# Shaping a minibinder for an expansin-like EG45 domain protein

The target, an expansin-like EG45 domain-containing protein from Pentapetalae: MLDFSSSFCDILKNRMPVFLCFLFLIISSATGCDRCVHQSKVAYFSKASALSTGACGYGSMAIGFNSGHLAAAVSSLYKDGAGCGACFQIRCKNTALCSSRGTRVVVTDLNKNNQTDFVLSSRAFMAMANKGMGQDILKHGILDVEYKR

The starting binder, 68 residues long: QSYYEELAELFESSREPREALLEVLRSQGFTEEEVEAFERIYERSKKFSPRERRESFLRLFELIAEAQ

Predicted complex (target, then binder):
């Protein structure tokens, strides 16, 4: 139906019969697990020009986004632009180097490199580090991480 | 419904005239450089579902607000 009311759309999603809700849950599981923790690797970029030239097309606006904690995401997460602006929590697995909290990043670009799911801004990469270890973490280049939406 | 959700709804349908949408952005104080970025994003978003388009613009408006 071509009803454009946001309140109407949100309310209707919660009124499906129990039988249809069960089918809905099955379909959701088949489309991937957005809430799952994923195992991967991340690298970083350090050139300031990369903050504003991302494939999402945000331009100079991206420089101020999320305190500069930005990411380029692999094509399966970039989703031809539909993944732009999505947030991920990323945690480095090396407990000697990195905090268990990790950091939150926003997708602003496409990562065409198949070595890592993300390439983080250097600020985001350093934010994964234990207190005082931000410069040390940069020396590692690529880190094993867990991430989720 | 928040202000940003209402603004994002203008972009949910691809039926609105482009210039009207851009003028709304200018009325909200966006610079011409920012409006040009919105125009590029809007054109690419025509391939998204209406829900994806609304969510994409909602995320963008929230990021802009948090940056201020």
């Amino acid at each position: 139906m071509l009803d454009f009311s946001s309140s109407f759309c949100d309310i209707l999603k919660n009124r499906m019969p129990v039988f249809l809700c069960f089918l809905f849950l099955i379909i959701s599981s088949a489309t991937g697990c957005d809430r799952c923790v994923h195992q991967s690797k991340v690298a970083y970029f350090s050139k300031a020009s990369a903050l504003s030239t991302g494939a999402c097309g945000y331009g100079s606006m991206a420089i101020g986004f999320n305190s500069g904690h930005l990411a380029a995401a692999v094509s399966s997460l970039y989703k031809d632009g539909a993944g732009c602006g999505a947030c991920f929590q990323i945690r480095c697995k090396n407990t000697a180097l990195c905090s268990s909290r990790g950091t939150r990043v926003v997708v602003t670009d496409l990562n065409k490199n198949n070595q890592t799911d993300f390439v983080l801004s250097s600020r985001a990469f350093m934010a994964m580090a234990n207190k005082g270890m931000g410069q040390d973490i940069l020396k590692h280049g690529i880190l094993d991480v867990e991430y989720k939406r | 419904q928040s202000y940003y959700e209402e603004l994002a709804e203008l972009f949910e349908s691809s039926r609105e005239p482009r210039e009207a949408l851009l003028e709304v952005l200018r009325s909200q104080g966006f610079t011409e450089e920012e409006v040009e970025a919105f125009e590029r994003i809007y054109e690419r978003s025509k391939k998204f579902s209406p829900r994806e388009r609304r969510e994409s613009f909602l995320r963008l408006f929230e990021l802009i607000a948090e940056a201020q």

The target site combines a hydrophobic patch (Tyr58, Met61, Phe65, Val106) with glycine-rich loops that expose backbone around Cys56 and Cys84. The binder meets it mainly through helices 3 and 4. Below, target residues are marked as such, and all others are the binder's.

Structures and outcomes alike are computed, so every statement about binding is a prediction. Each step makes replacements in the template, the best design so far, and is compared with it.

## Step 1: Ala37 to Ile, Ile41 to Phe, Ile64 to Val

Q: What comes of resizing these hydrophobic side chains on helices 3 and 4?

A: The variant ranks far lower. Ile37 adds contact with target Tyr58, but Phe41 loses target Gly57 and Tyr58, and Val64 no longer reaches target Met61. The binder shifts and Arg40 loses its backbone hydrogen bond, suggesting too much combined bulk on helix 3.

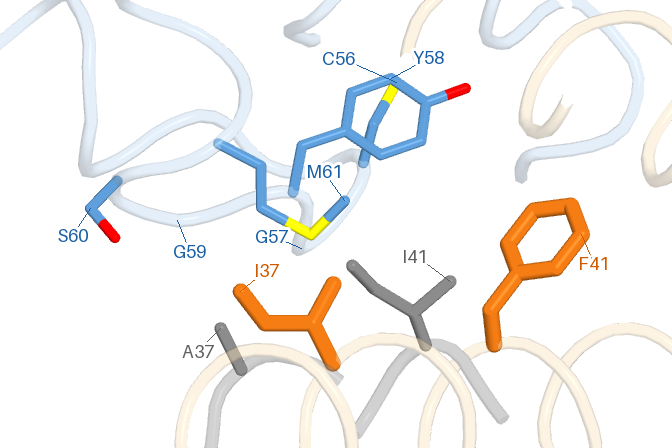
Ala37 to Ile and Ile41 to Phe near target Tyr58 and Met61, with old side chains gray, new ones orange and target residues blue. Throughout, dashed lines are the polar contacts of just the one model drawn; only those that persist from model to model count as bonds in the text.

## Step 2: Glu9 to Ala, Arg44 to Lys, Leu60 to Lys

Q: How do lysines on helices 3 and 4 fare, with alanine on helix 1?

A: They are strongly disfavored, and no reliable complex emerges. In the template, Arg44 hydrogen-bonds to the backbone of target Ala55 and Cys56, while Leu60 rests on target Tyr58 and Phe65. Losing arginine's branched donor group or burying a charge could each be responsible.

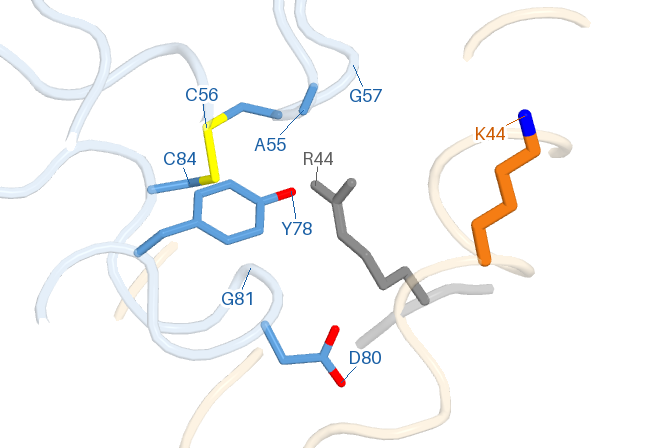
Arg44 to Lys beside target Ala55 and Cys56.

## Step 3: Arg15 to Phe, Arg44 to Glu

Q: What if a loop gains a ring and a helix 3 charge is reversed?

A: The design ranks far lower and cannot be placed with confidence. Arg15 has no lasting contact to lose, so suspicion falls on Glu44, which cannot donate the hydrogen bonds that arginine offers the target backbone.

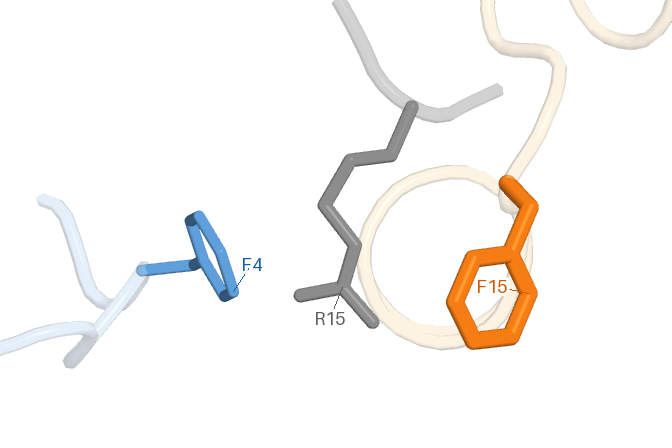
Arg15 to Phe near target Phe4.

## Step 4: Tyr4 to Glu, Phe48 to His, Leu60 to Phe

Q: What does redistributing rings among helix 1, a loop and helix 4 do?

A: The variant ranks higher and becomes the template. His48 keeps the packing against target Gly81 and Ala82 and adds a hydrogen bond to the backbone of target Asp80, which a phenyl ring cannot make. Phe60 lies against target Tyr58 and Met61, while Glu4 only grazes the target. The binder shifts, gaining helix 3 packing but losing some backbone bonds. Positions 48 and 60 plausibly help, though neither is tested alone.

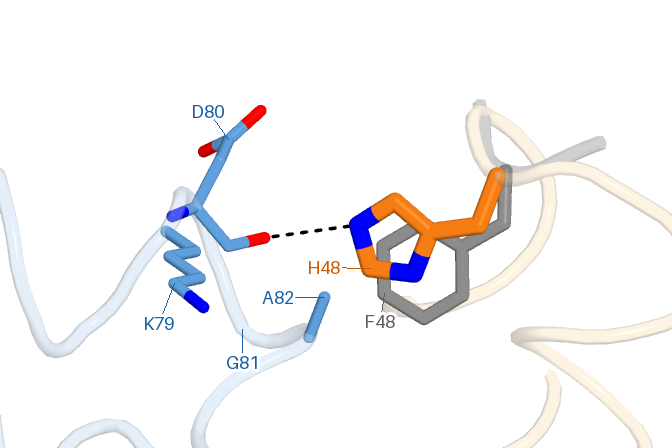
Phe48 to His beside target Asp80, Gly81 and Ala82.

## Step 5: Pro50 to Gly, Phe57 to Asn, Phe61 to Tyr

Q: How does a more flexible, more polar helix 4 rank?

A: Far lower, with no dependable placement. None of the original residues steadily touches the target, so contacts offer no explanation. The replacements may unsettle the binder's own fold.

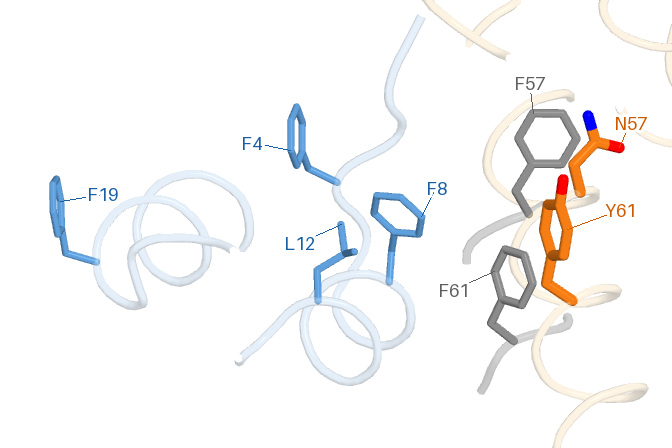
Phe61 to Tyr and Phe57 to Asn, with target Phe4, Phe8 and Phe19.

## Step 6: Gln28 to Val, Glu33 to Phe

Q: What follows when polar residues on helices 2 and 3 turn hydrophobic?

A: The calculation disfavors the pair. Val28 finds target Met16, but Phe33 gives up glutamate's hydrogen bond to target Ser60 and only brushes target Met61. Arg44 also lets go of target Gly81. These losses apparently outweigh new backbone bonds from Arg59.

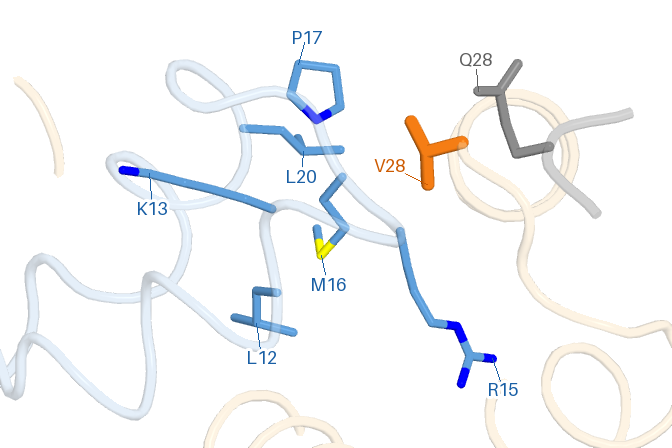
Gln28 to Val near target Met16 and Pro17.

## Step 7: Tyr3 to Val, Glu33 to Tyr, Arg44 to Thr

Q: What about neutral residues on helix 3, plus valine on helix 1?

A: This design ranks lower and docks differently. Tyr33 loses the bond to target Ser60, and Thr44 loses the bonds to target Cys56 and Gly81, probably because it is too short to bridge those loops. Position 3 stays out of contact.

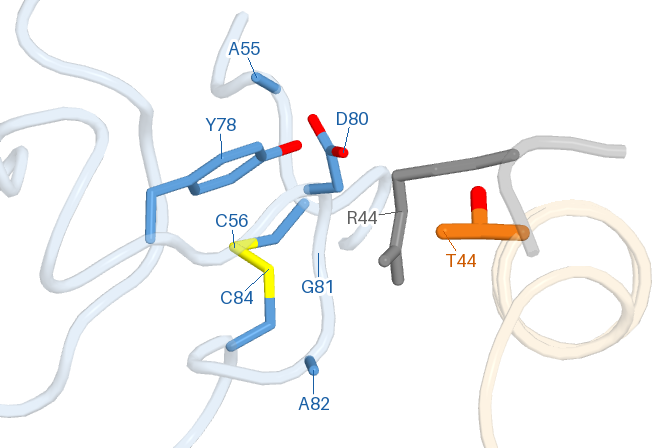
Arg44 to Thr, with target Cys56, Asp80 and Gly81.

## Step 8: Phe11 to Met, Arg54 to Asn, Leu58 to Ile

Q: Where do these replacements on helices 1 and 4 leave the design?

A: It ranks about level, and the template is kept. The binder shifts and Ile58 meets target Phe4 and Leu25, outside the main site, while positions 11 and 54 remain unengaged. Extra contact need not improve a prediction.

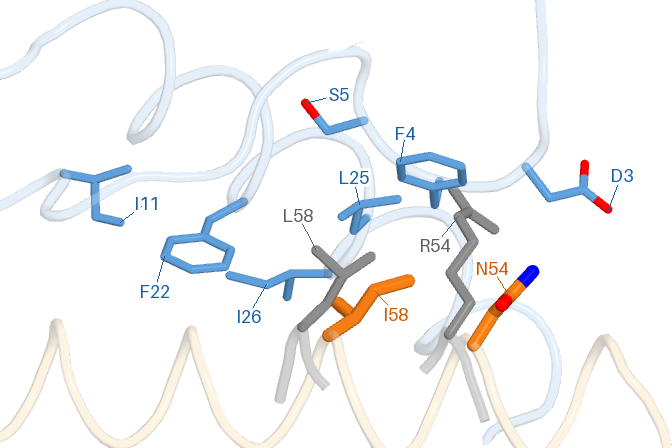
Leu58 to Ile and Arg54 to Asn near target Phe4 and Leu25.

## Step 9: Phe11 to Leu, Arg40 to Gln, Ile41 to Leu

Q: What happens when neighbors on helix 3 change along with helix 1?

A: The result ranks far lower. Gln40 lacks arginine's hydrogen bond to the backbone of target Gly57, and Leu41 comes away from target Tyr58. Position 11 makes no steady contact either way. Reach at 40 and branching at 41 may both matter.

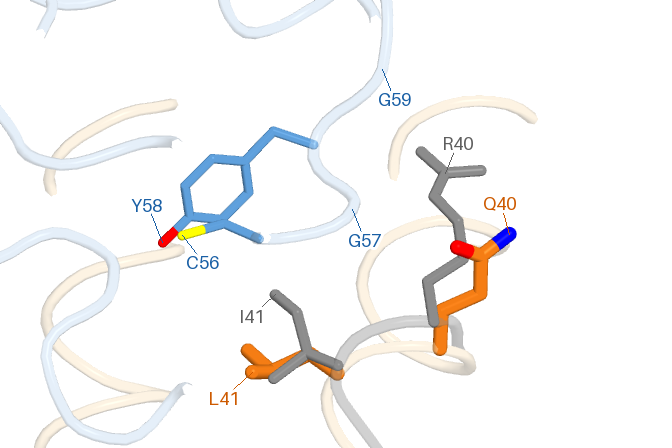
Arg40 to Gln and Ile41 to Leu beside target Gly57 and Tyr58.

## Step 10: Glu9 to Asp, Glu12 to Leu

Q: What is the effect of replacing glutamates on helix 1?

A: The variant is heavily disfavored. Neither position engages the target before or after, yet the binder moves: Ala37 leaves target Tyr58 and Arg44 loses its bond to target Gly81, although Arg59 gains backbone bonds. The cause seems indirect, perhaps aspartate's poorer fit in a helix.

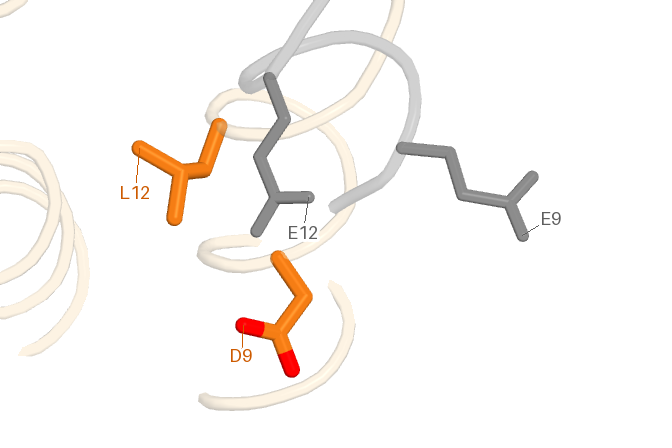
Glu12 to Leu and Glu9 to Asp, with no target residue near enough to draw.

## Step 11: Glu4 to His, Phe61 to Ile, Gln68 to Glu

Q: How do replacements toward both ends of the chain compare?

A: Together they rank lower. None of the new residues holds on to the target. As the binder shifts, Arg59 changes backbone partners, Phe60 gains target Phe65 and Ala37 loses target Tyr58. This mixed picture gives no clear cause.

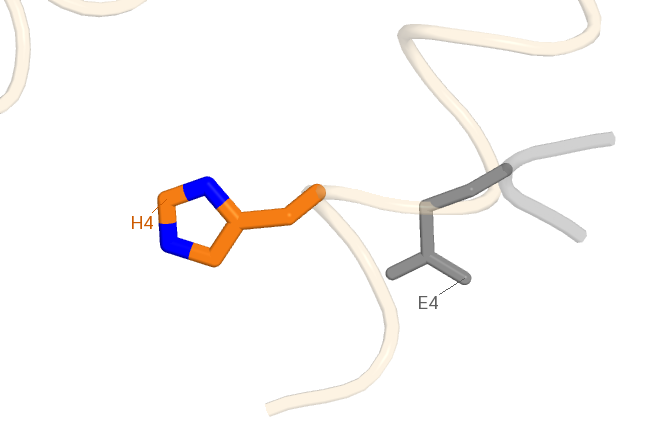
Glu4 to His, with no target residue in drawing range.

## Step 12: Glu34 to Asp, Lys47 to Tyr, Leu63 to Val

Q: What do shorter side chains and a new ring do on helices 3 and 4?

A: The design ranks far lower, without a trustworthy complex. In the template, Glu34 touches target Met61, Lys47 forms a salt bridge with target Asp80, and Leu63 covers target Tyr58 and Phe65. Tyrosine cannot keep that charge pairing, and the shorter residues may fall short of their partners.

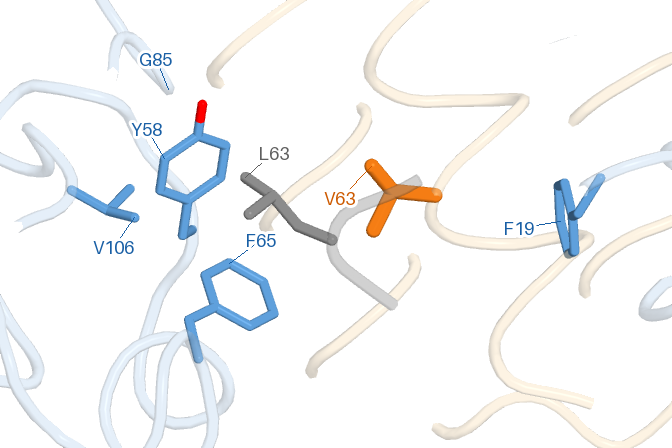
Leu63 to Val, with target Tyr58, Phe65 and Val106.

## Step 13: Phe30 to Leu, Phe57 to Leu, Arg59 to Lys

Q: How are these conservative replacements in a loop and helix 4 received?

A: The calculation strongly disfavors them. Lys59 still lies against target Gly85 but lacks arginine's hydrogen bond to its backbone, and Ala37 slips off target Tyr58. Positions 30 and 57 stay off the interface, though losing their rings could loosen the binder's core.

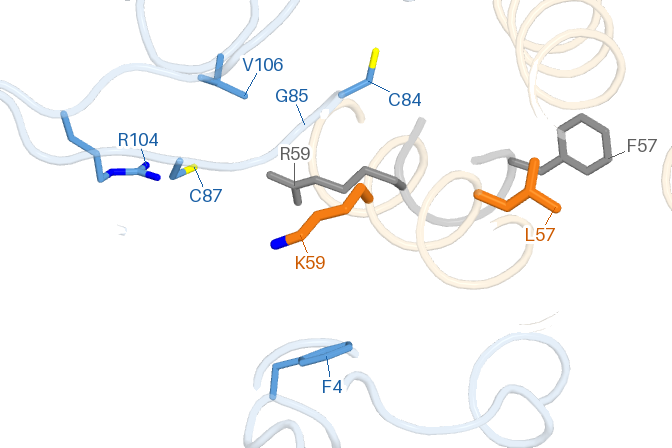
Arg59 to Lys and Phe57 to Leu, with target Phe4, Cys84 and Gly85.

## Step 14: Glu4 to Ser, Ala37 to Val

Q: What comes of a smaller residue on helix 1 and a larger one on helix 3?

A: The pair is favored and carried forward as the template. Val37 reaches target Met61 as well as Tyr58, while Ser4 makes no lasting contact. With the accompanying shift, Glu52 meets target Ala82, and Arg59 trades its bond to target Gly85 for the backbone of target Ala82 and Cys84. Valine plausibly fills the patch better, but Ser4 may contribute. Ile37 reaches the same residues in step 1, where its companion replacements may explain the loss.

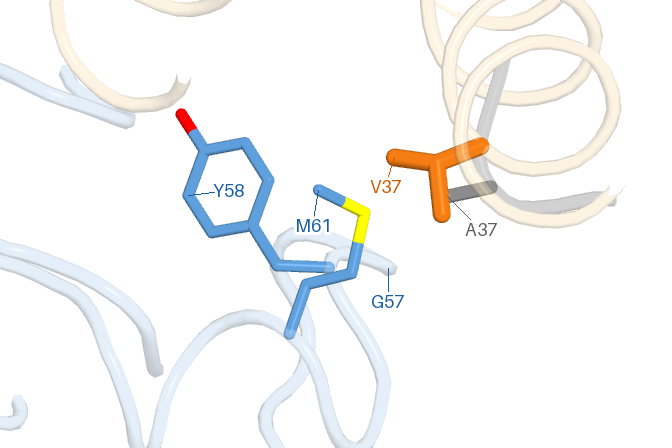
Ala37 to Val beside target Tyr58 and Met61.

## Step 15: Arg40 to Asn, Phe60 to Leu

Q: What if helices 3 and 4 each take a smaller side chain?

A: The variant ranks far lower. Asn40 loses the bond to target Gly57. In this template Phe60 spans target Tyr58, Met61 and Phe65, whereas Leu60 misses the methionine. Either loss could account for the drop.

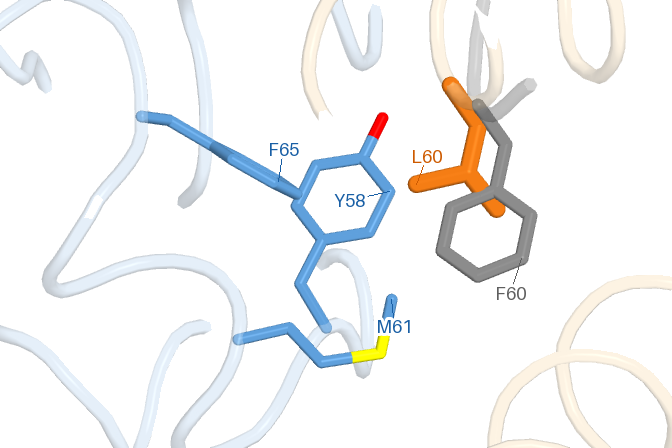
Phe60 to Leu, with target Tyr58, Met61 and Phe65.

## Step 16: Glu9 to Asp, Ser13 to Ala, Phe60 to Leu

Q: And if the same leucine comes with replacements on helix 1?

A: It too is strongly disfavored. Leu60 again misses target Met61, while positions 9 and 13 stay clear of the target. That supports phenylalanine at 60 without proving the case, since Asp9 also features in the drop at step 10.

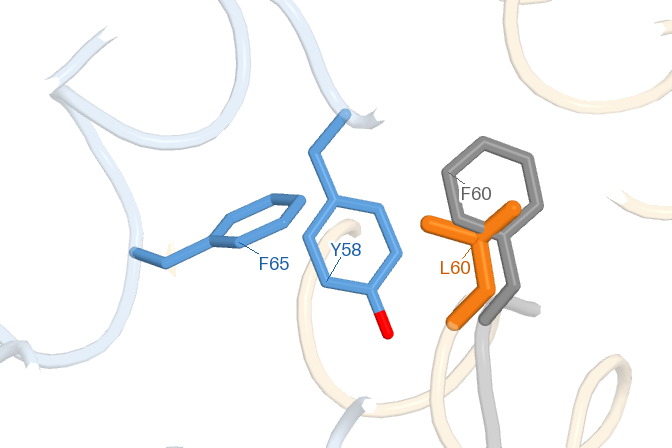
Phe60 to Leu beside target Tyr58 and Phe65.

## Step 17: Arg40 to Asn, Arg44 to Tyr, Arg59 to Lys

Q: How do other polar residues compare with arginine on helices 3 and 4?

A: They rank far lower, leaving the binder's position uncertain. The template's arginines bond to the backbone of target Gly57, Cys56, Ala82 and Cys84. The substitutes can donate hydrogen bonds too, but probably lack the same combination of reach and geometry.

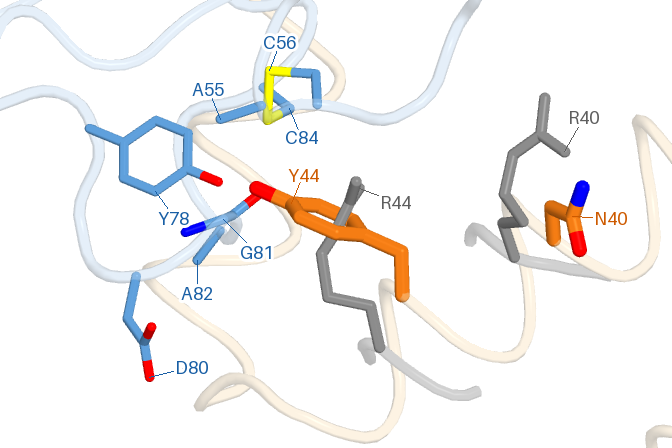
Arg44 to Tyr and Arg40 to Asn, with target Cys56, Gly81 and Cys84.

## Step 18: Arg44 to Glu, Phe60 to Tyr, Ile64 to Leu

Q: What does a helix 3 charge reversal do alongside subtler helix 4 replacements?

A: The combination is heavily disfavored and yields no convincing complex. Glu44 cannot reproduce arginine's bond to target Cys56, echoing step 3. Tyr60 also brings a hydroxyl to the hydrophobic patch, and Leu64 reshapes a side chain that touches target Met61. Their effects cannot be separated.

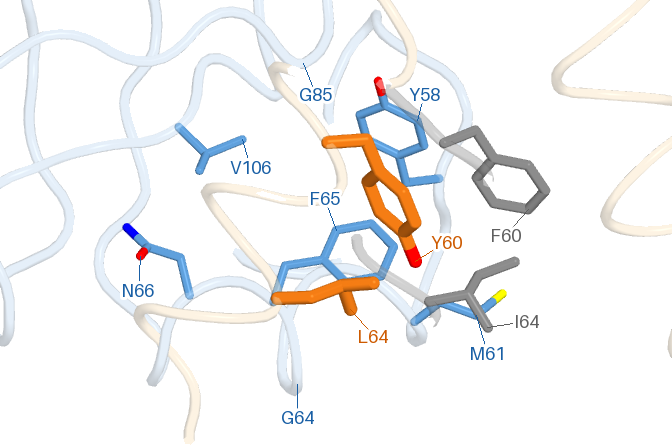
Phe60 to Tyr and Ile64 to Leu, with target Tyr58, Met61 and Phe65.

## Step 19: Arg44 to Ile, Ser56 to Ala, Ala67 to Phe

Q: Where does the design rank with helices 3 and 4 more hydrophobic?

A: Far lower, and its docking is unresolved. Ser56 and Ala67 only skim the target in the template, whereas Arg44 bonds to target Cys56 and lies against target Cys84. Losing arginine is the likeliest cause, though Phe67 might also crowd the interface.

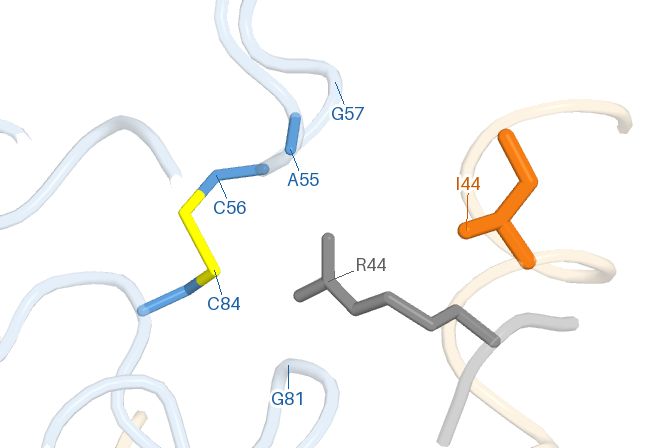
Arg44 to Ile near target Cys56 and Cys84.

## The resulting design

The best design overall is the template from step 14: QSYSEELAELFESSREPREALLEVLRSQGFTEEEVEVFERIYERSKKHSPRERRESFLRFFELIAEAQ

It carries Tyr4 to Ser, Ala37 to Val, Phe48 to His and Leu60 to Phe. It ranks far higher than the start, and its interface is predicted with confidence.

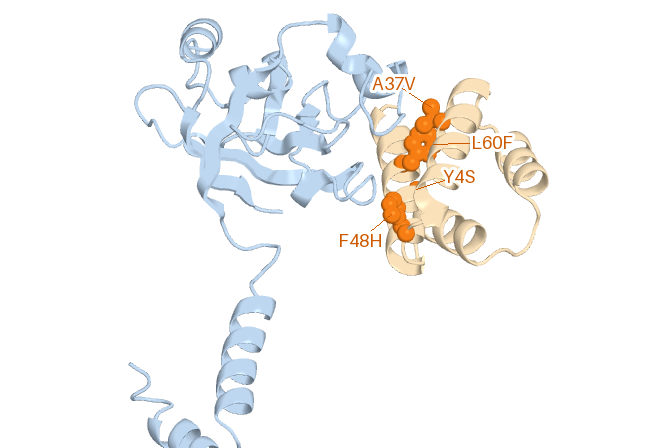
The whole final complex, target pale blue and binder pale orange, with side chains that differ from the start as orange spheres.

## What this target wants from a binder

The predictions favor closely fitted hydrophobic cover for target Tyr58, Met61, Phe65 and Val106: valine at 37, isoleucine at 41 and 64, phenylalanine at 60 and leucine at 63.

Around that patch, they favor hydrogen-bond donors for the target's exposed loop backbone, namely long arginines at 40, 44 and 59 and histidine at 48. At the rim, Glu33 bonds to target Ser60, Glu34 rests on target Met61, and Lys47 pairs with target Asp80.

Because replacements come in groups, these preferences are inferences. The most consistent is to keep Arg44, since every variant without it ranks lower. The predictions also argue against rings at 33 or 41, shorter residues at 40 or 63, and smaller or more polar ones at 60. Positions away from the interface deserve care too, as replacements on helices 1 and 4 can be strongly disfavored even where the original residues make no steady contact with the target.